Biochemist: The target is the Tir chaperone of Citrobacter freundii: MSSRSELLLERFAEKIGIGTISFNENRLCSFVIDEIYYISLSDTNDEYMMIYGVCGKFPTDNPNFALEILNANLWFRENGGPYLCYESGAQSLLLALRFPLDDVTPEKLENEIEVVVKSMENLYLVLHNQGITLENEHMKIEEISSNDNKHYYAGR

The starting design is a 77-residue minibinder: MKKRKIMAFSISIDASGSLEEAEEQLLELLDEAEEEVEEEGGDEDHLRVIEVLRRGGISGLPHTAKNATNTLTLVVN

How do they meet?

Structural biologist: Every structure and outcome here is computed, with no affinity measured. The binder's first strand pairs with the target's strand at S30 and V32, while binder I6, A8 and F9 surround target F31. The binder's basic N-terminal loop faces target D34, E35 and E114. Its second helix lies against target E35 and Y38, and the following loop reaches target L28, V54 and A90.

Biochemist: What does A8->D do in the binder's first strand?

Structural biologist: It is predicted to impair binding. Alanine rests against target F31, whereas the aspartate candidate cannot be placed reliably. Burying a charge beside an aromatic ring is probably costly.

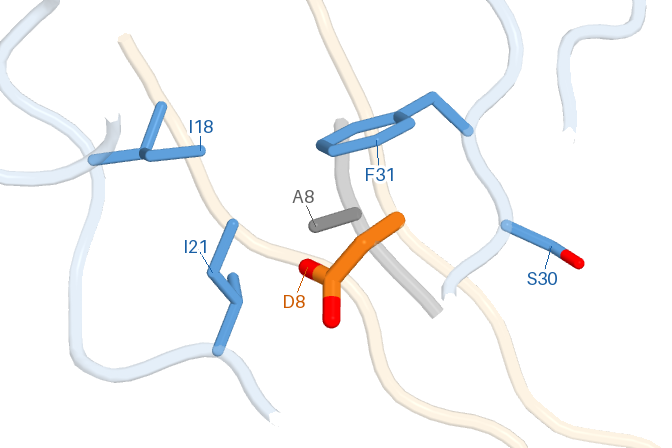
A8->D, with the old side chain gray, the new one orange, and target I18, I21, S30 and F31 blue. Throughout, dashed lines are the polar contacts of just the one model drawn; the text follows the consensus of the predictions, so the two can differ.

Biochemist: And M1->Y, at the N terminus?

Structural biologist: Predicted affinity is about the same. Methionine lies against target I33, E110, I113 and E114, while tyrosine finds no lasting partner. New contacts, including a salt bridge from binder K2 to target D34, may compensate. Neutral candidates aren't carried forward, so the start remains the running best.

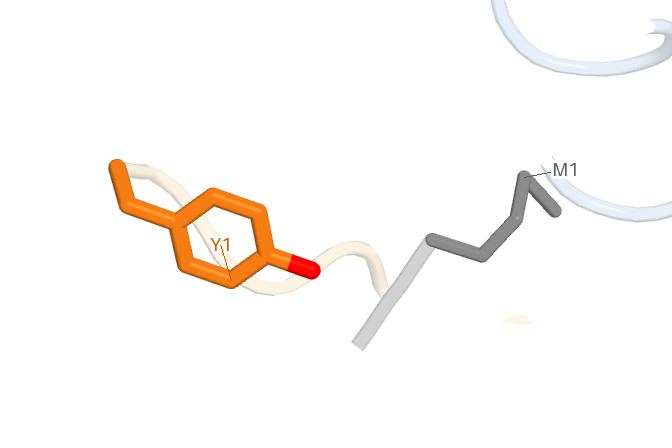
M1->Y, with the old binder laid onto the new pose.

Biochemist: What about R48->Y in the second helix, with S59->W and L61->M in the following loop?

Structural biologist: Together they are expected to reduce affinity greatly. Originally R48 forms a salt bridge with target E35, S59 hydrogen-bonds to the backbone of target A90, and L61 only grazes the surface. Afterwards no dependable arrangement emerges. Lost polar contacts or added bulk could be responsible, but no single change can be blamed.

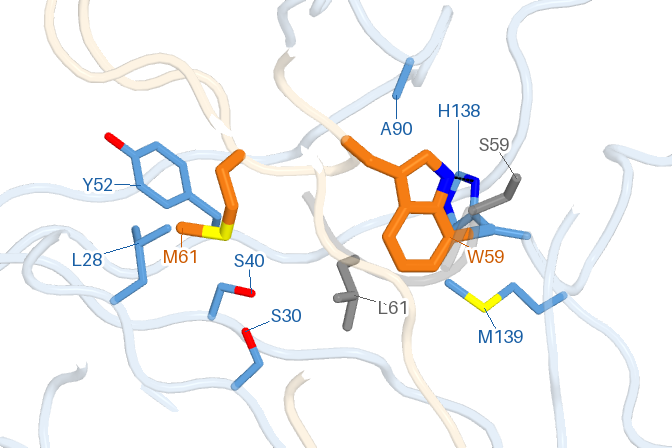
S59->W and L61->M, with the old binder laid onto the new pose, near target residues including L28, S40 and A90.

Biochemist: How does R4->N fare in the N-terminal loop?

Structural biologist: It is predicted to be tolerated, without gain. Arginine's salt bridges to target D34 and E114 disappear, but asparagine still sits against target I33 and hydrogen-bonds to D34. A positive charge seems dispensable here.

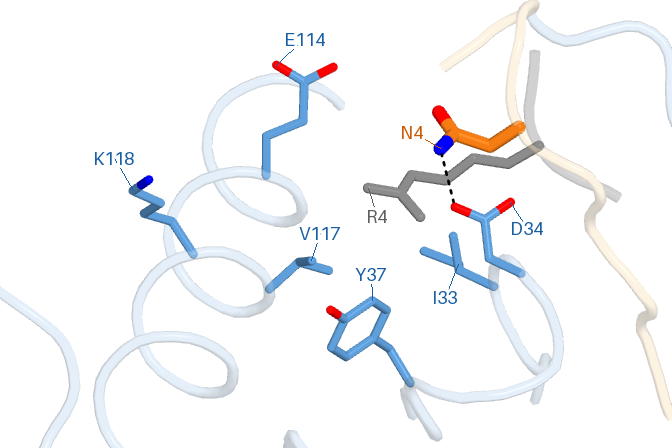
R4->N among target residues including I33, D34 and E114.

Biochemist: And R55->N, in the second helix?

Structural biologist: Predicted binding hardly moves. Arginine pairs with target E143, whereas asparagine merely brushes target N136. That salt bridge apparently adds little, as is common where water competes for the charges.

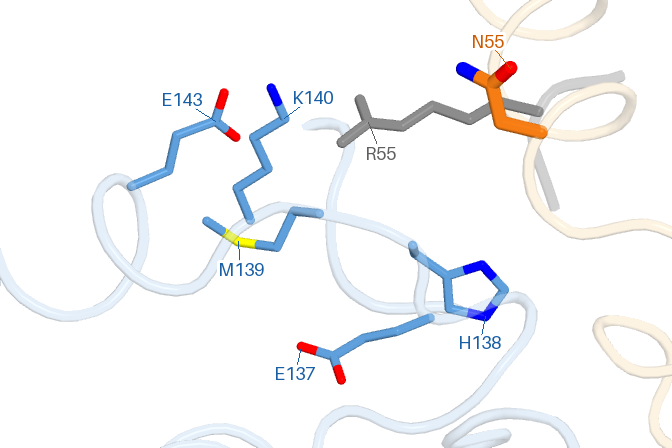
R55->N near target E137, H138, M139, K140 and E143.

Biochemist: What happens with R4->K?

Structural biologist: Expected affinity stays level. Lysine keeps the salt bridge to target D34 and the contact with target I33, losing the bridge to E114. Arginine, asparagine and lysine all reach I33 and D34, which may explain their similar outcomes.

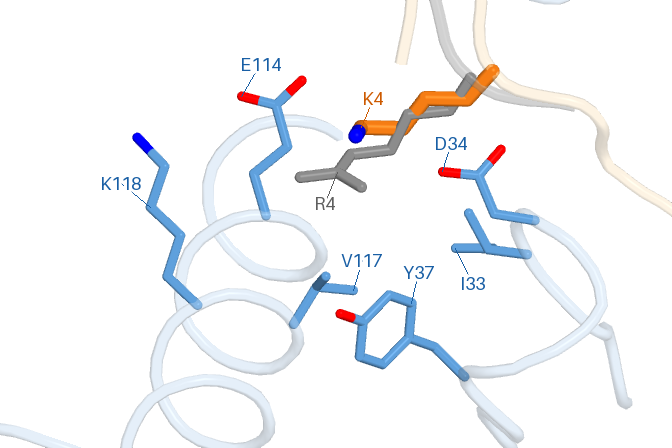
R4->K beside target residues including I33, D34 and E114.

Biochemist: What about M7->L, in the first strand?

Structural biologist: It is predicted to improve binding slightly, and joins the running best. Both residues make the same backbone hydrogen bonding with target V32, so the contacts don't explain the gain.

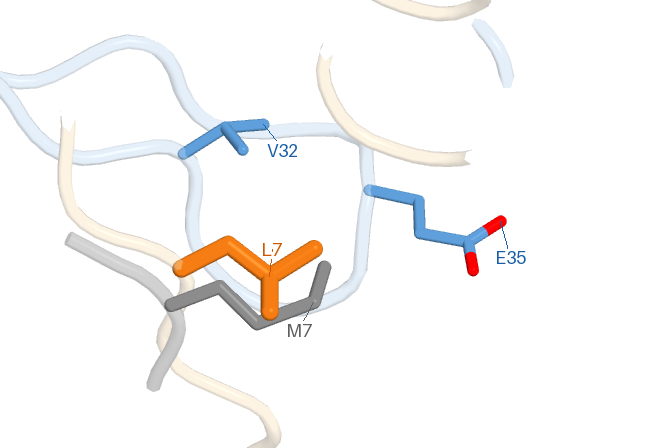
M7->L beside target V32 and E35.

Biochemist: And V52->I, in the second helix?

Structural biologist: Predicted affinity is essentially unchanged. Isoleucine keeps valine's contacts with target V32, E35 and Y38 and also reaches M139. Losses elsewhere, such as binder I6 leaving target I16, may offset the extra packing.

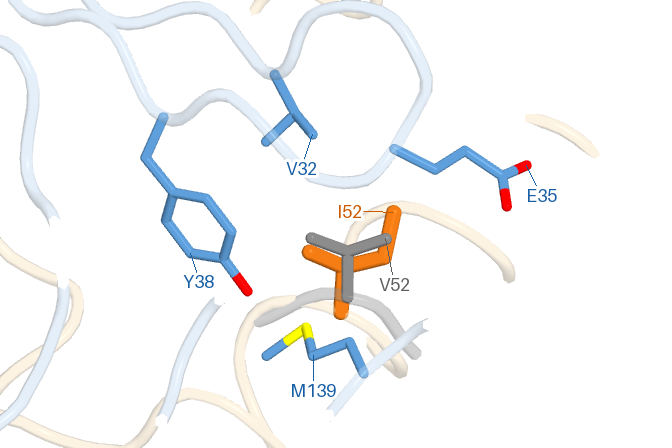
V52->I with target V32, E35, Y38 and M139.

Biochemist: How about V75->T, near the C terminus?

Structural biologist: It is expected neither to help nor to hurt. Valine contacts target G19 and I21, while the similarly shaped but polar threonine keeps only G19. Binder V76 also loses its backbone pairing with G19, suggesting that pairing is dispensable.

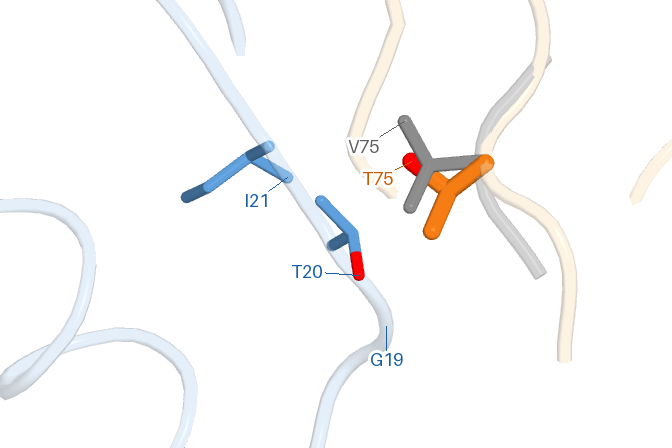
V75->T beside target G19, T20 and I21.

Biochemist: What if M1->H, K5->L and V75->L come together in the terminal loops?

Structural biologist: The combination is predicted to be damaging. Beforehand M1 nestles against target I33 and I113, K5 pairs its backbone with target D34, and V75 meets target G19 and I21. The candidate's placement is too uncertain to trace new contacts, and the three effects can't be separated.

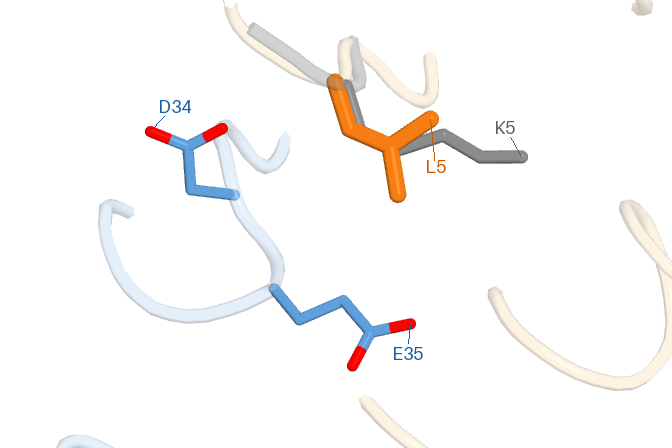
K5->L near target D34 and E35.

Biochemist: And V52->W?

Structural biologist: Predicted affinity is lower. Tryptophan retains valine's neighbours and adds target I36, N136 and M139, but the backbone hydrogen bond to target Y38 goes, as does binder R48's packing against target E35. Since isoleucine is accommodated, the much larger ring may shift the helix.

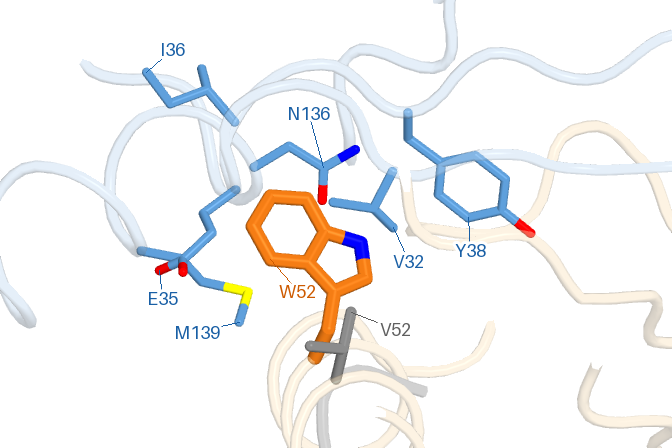
V52->W among target V32, E35, I36, Y38, N136 and M139.

Biochemist: What does K3->L do in the N-terminal loop?

Structural biologist: It is predicted to be tolerated, with no benefit. Lysine has no consistent partner and leucine only skims target D34, so this position seems peripheral.

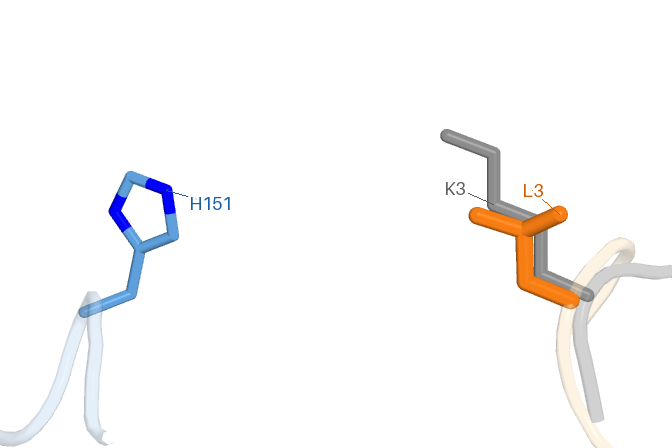
K3->L with target H151.

Biochemist: And S10->N, in the first strand?

Structural biologist: This is expected to enhance affinity. Serine hydrogen-bonds to target N24; asparagine rests against N24 and bonds to the backbone of target S22. Its longer amide probably bridges a gap that serine cannot. Binder R48 and R55 also gain hydrogen bonds to the target's backbone. The running best now carries L7 and N10.

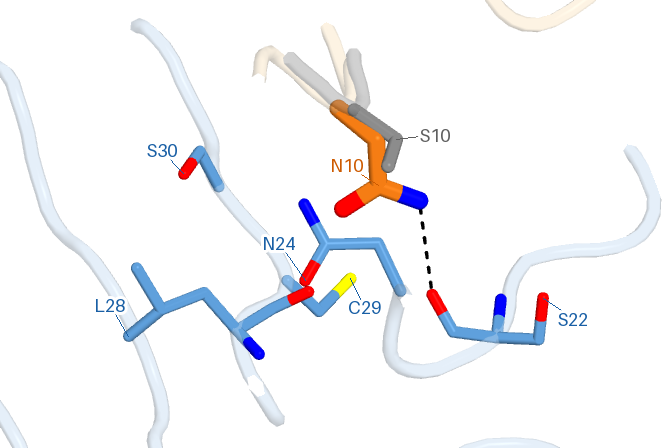
S10->N with target S22, N24, L28, C29 and S30.

Biochemist: How does T64->L fare, in the loop after the second helix?

Structural biologist: Predicted binding is much the same. Threonine makes glancing contact with target E87, G89 and A90, while leucine settles onto G89 and A90. Binder I11 loses its backbone hydrogen bond to target N24, possibly cancelling the gain.

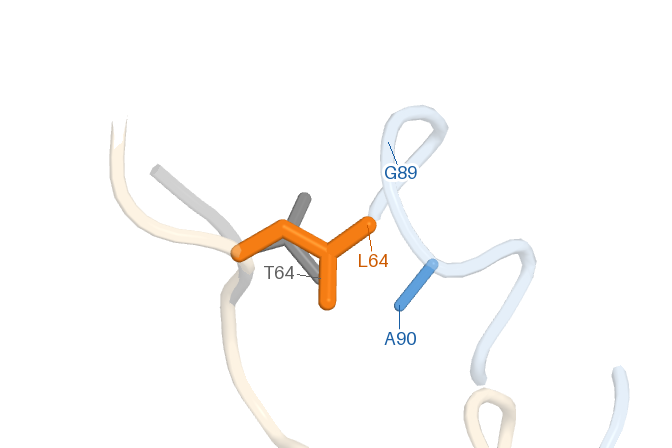
T64->L beside target G89 and A90.

Biochemist: What about R55->K?

Structural biologist: Predicted affinity is probably lower. In this running best, arginine lies along target E137 and H138 and hydrogen-bonds to the H138 backbone; lysine scarcely reaches target E135 and M139. Losing that bond may matter. It is absent from the starting design, where asparagine is tolerated.

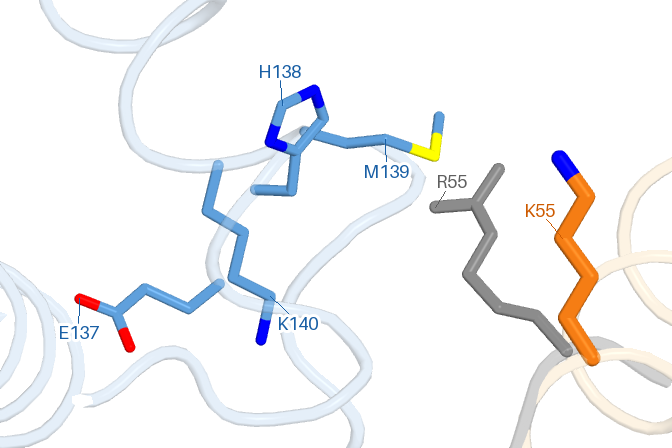
R55->K near target E137, H138, M139 and K140.

Biochemist: And N77->L, at the C terminus?

Structural biologist: It is expected to hurt binding. Leucine sits against target I18, which asparagine only grazes, but binder I6 loses target I16 and I33. The tail may gain its hydrophobic contact at the first strand's expense.

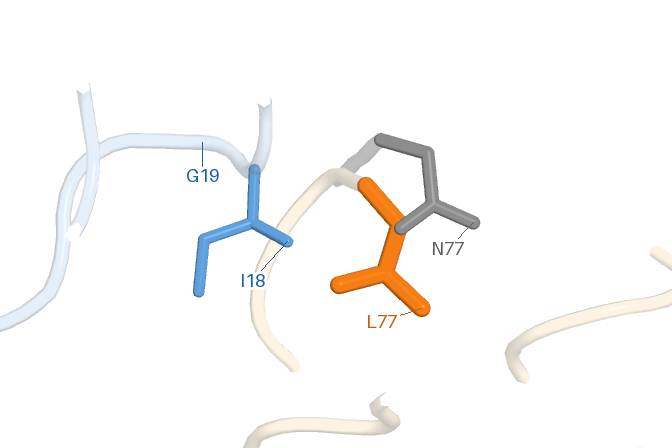
N77->L beside target I18 and G19.

Biochemist: What does G56->L do in the second helix?

Structural biologist: It is predicted to impair binding severely. Glycine lightly contacts target N136 and H138. Leucine presses against target Y38 and N136, while binder N10 loses target S22 and N24. A large side chain here may lever the binder out of position.

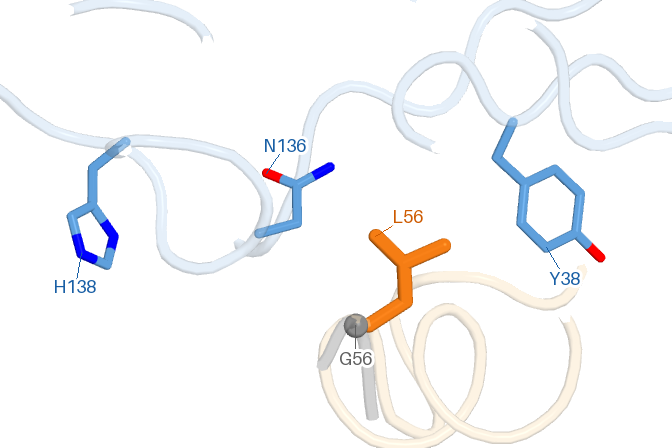
G56->L with target Y38, N136 and H138.

Biochemist: What about V52->I, T64->L and V75->T together?

Structural biologist: The combination is predicted to be advantageous, and all three enter the running best. I52 keeps valine's packing with target V32 and H138 and adds E35, though its backbone bond to H138 goes. L64 closes onto target G89 and A90, and T75 retains target G19 and I21. Each change alone is neutral, although I52 and T75 are judged singly only without N10. Small packing gains may add up, but none can take the credit.

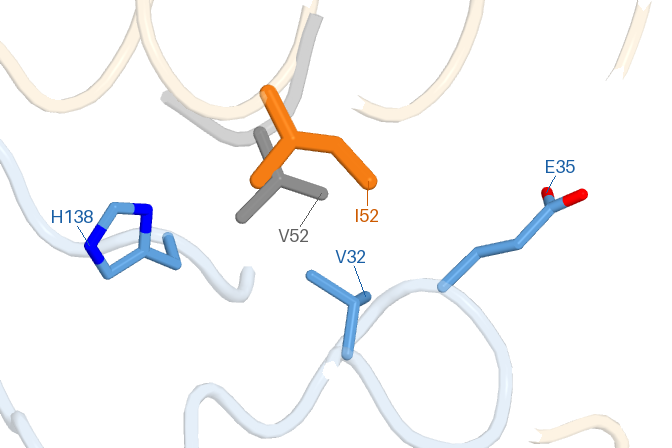
V52->I beside target V32, E35 and H138.

Biochemist: And S12->P, in the first strand?

Structural biologist: Predicted affinity is far lower. Serine hydrogen-bonds to target N26, whereas proline holds no stable contact, and binder F9 loses target Y38. Proline lacks an amide hydrogen and restricts the backbone, so it probably distorts the pairing strand.

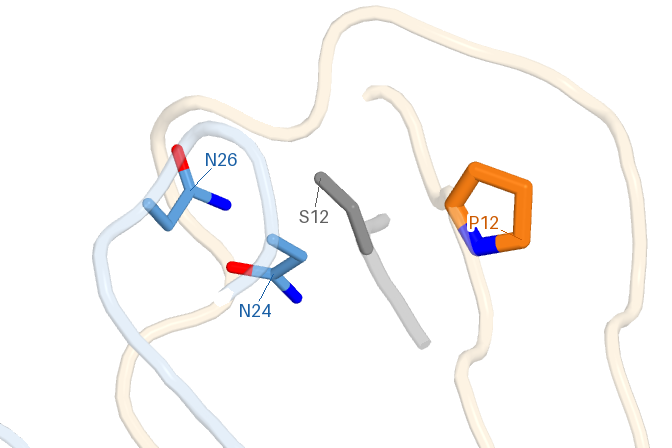
S12->P near target N24 and N26.

Biochemist: Which candidate is best overall?

Structural biologist: The one carrying M7->L, S10->N, V52->I, T64->L and V75->T: MKKRKILAFNISIDASGSLEEAEEQLLELLDEAEEEVEEEGGDEDHLRVIEILRRGGISGLPHLAKNATNTLTLTVN

Its predicted binding is far better than the starting design's, with moderate confidence in the modelled interface.

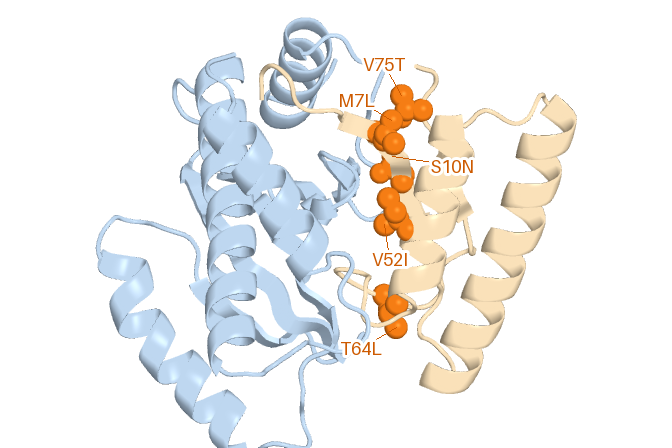
The final complex, with the target pale blue, the binder pale orange, and side chains that differ from the start as orange spheres.

Biochemist: So what does this target want from a binder?

Structural biologist: The predictions favor an undistorted strand paired with target S30 and V32, with nonpolar binder I6, A8 and F9 around target F31. Along that strand they prefer leucine slightly at 7, asparagine at 10 to reach target S22, and serine over proline at 12.

They also favor moderate hydrophobic side chains at binder 52 and 64, facing target V32 and A90 respectively, in combination with threonine at 75. Arginine probably suits binder 55 better than lysine, while binder 1, 3 and 4 allow some variety.

They disfavor aspartate at binder 8, tryptophan at 52, and leucine at 56 or 77. Those three bulky changes each gain local packing while the first strand loses contacts, so added bulk should be judged by its effect on the whole interface.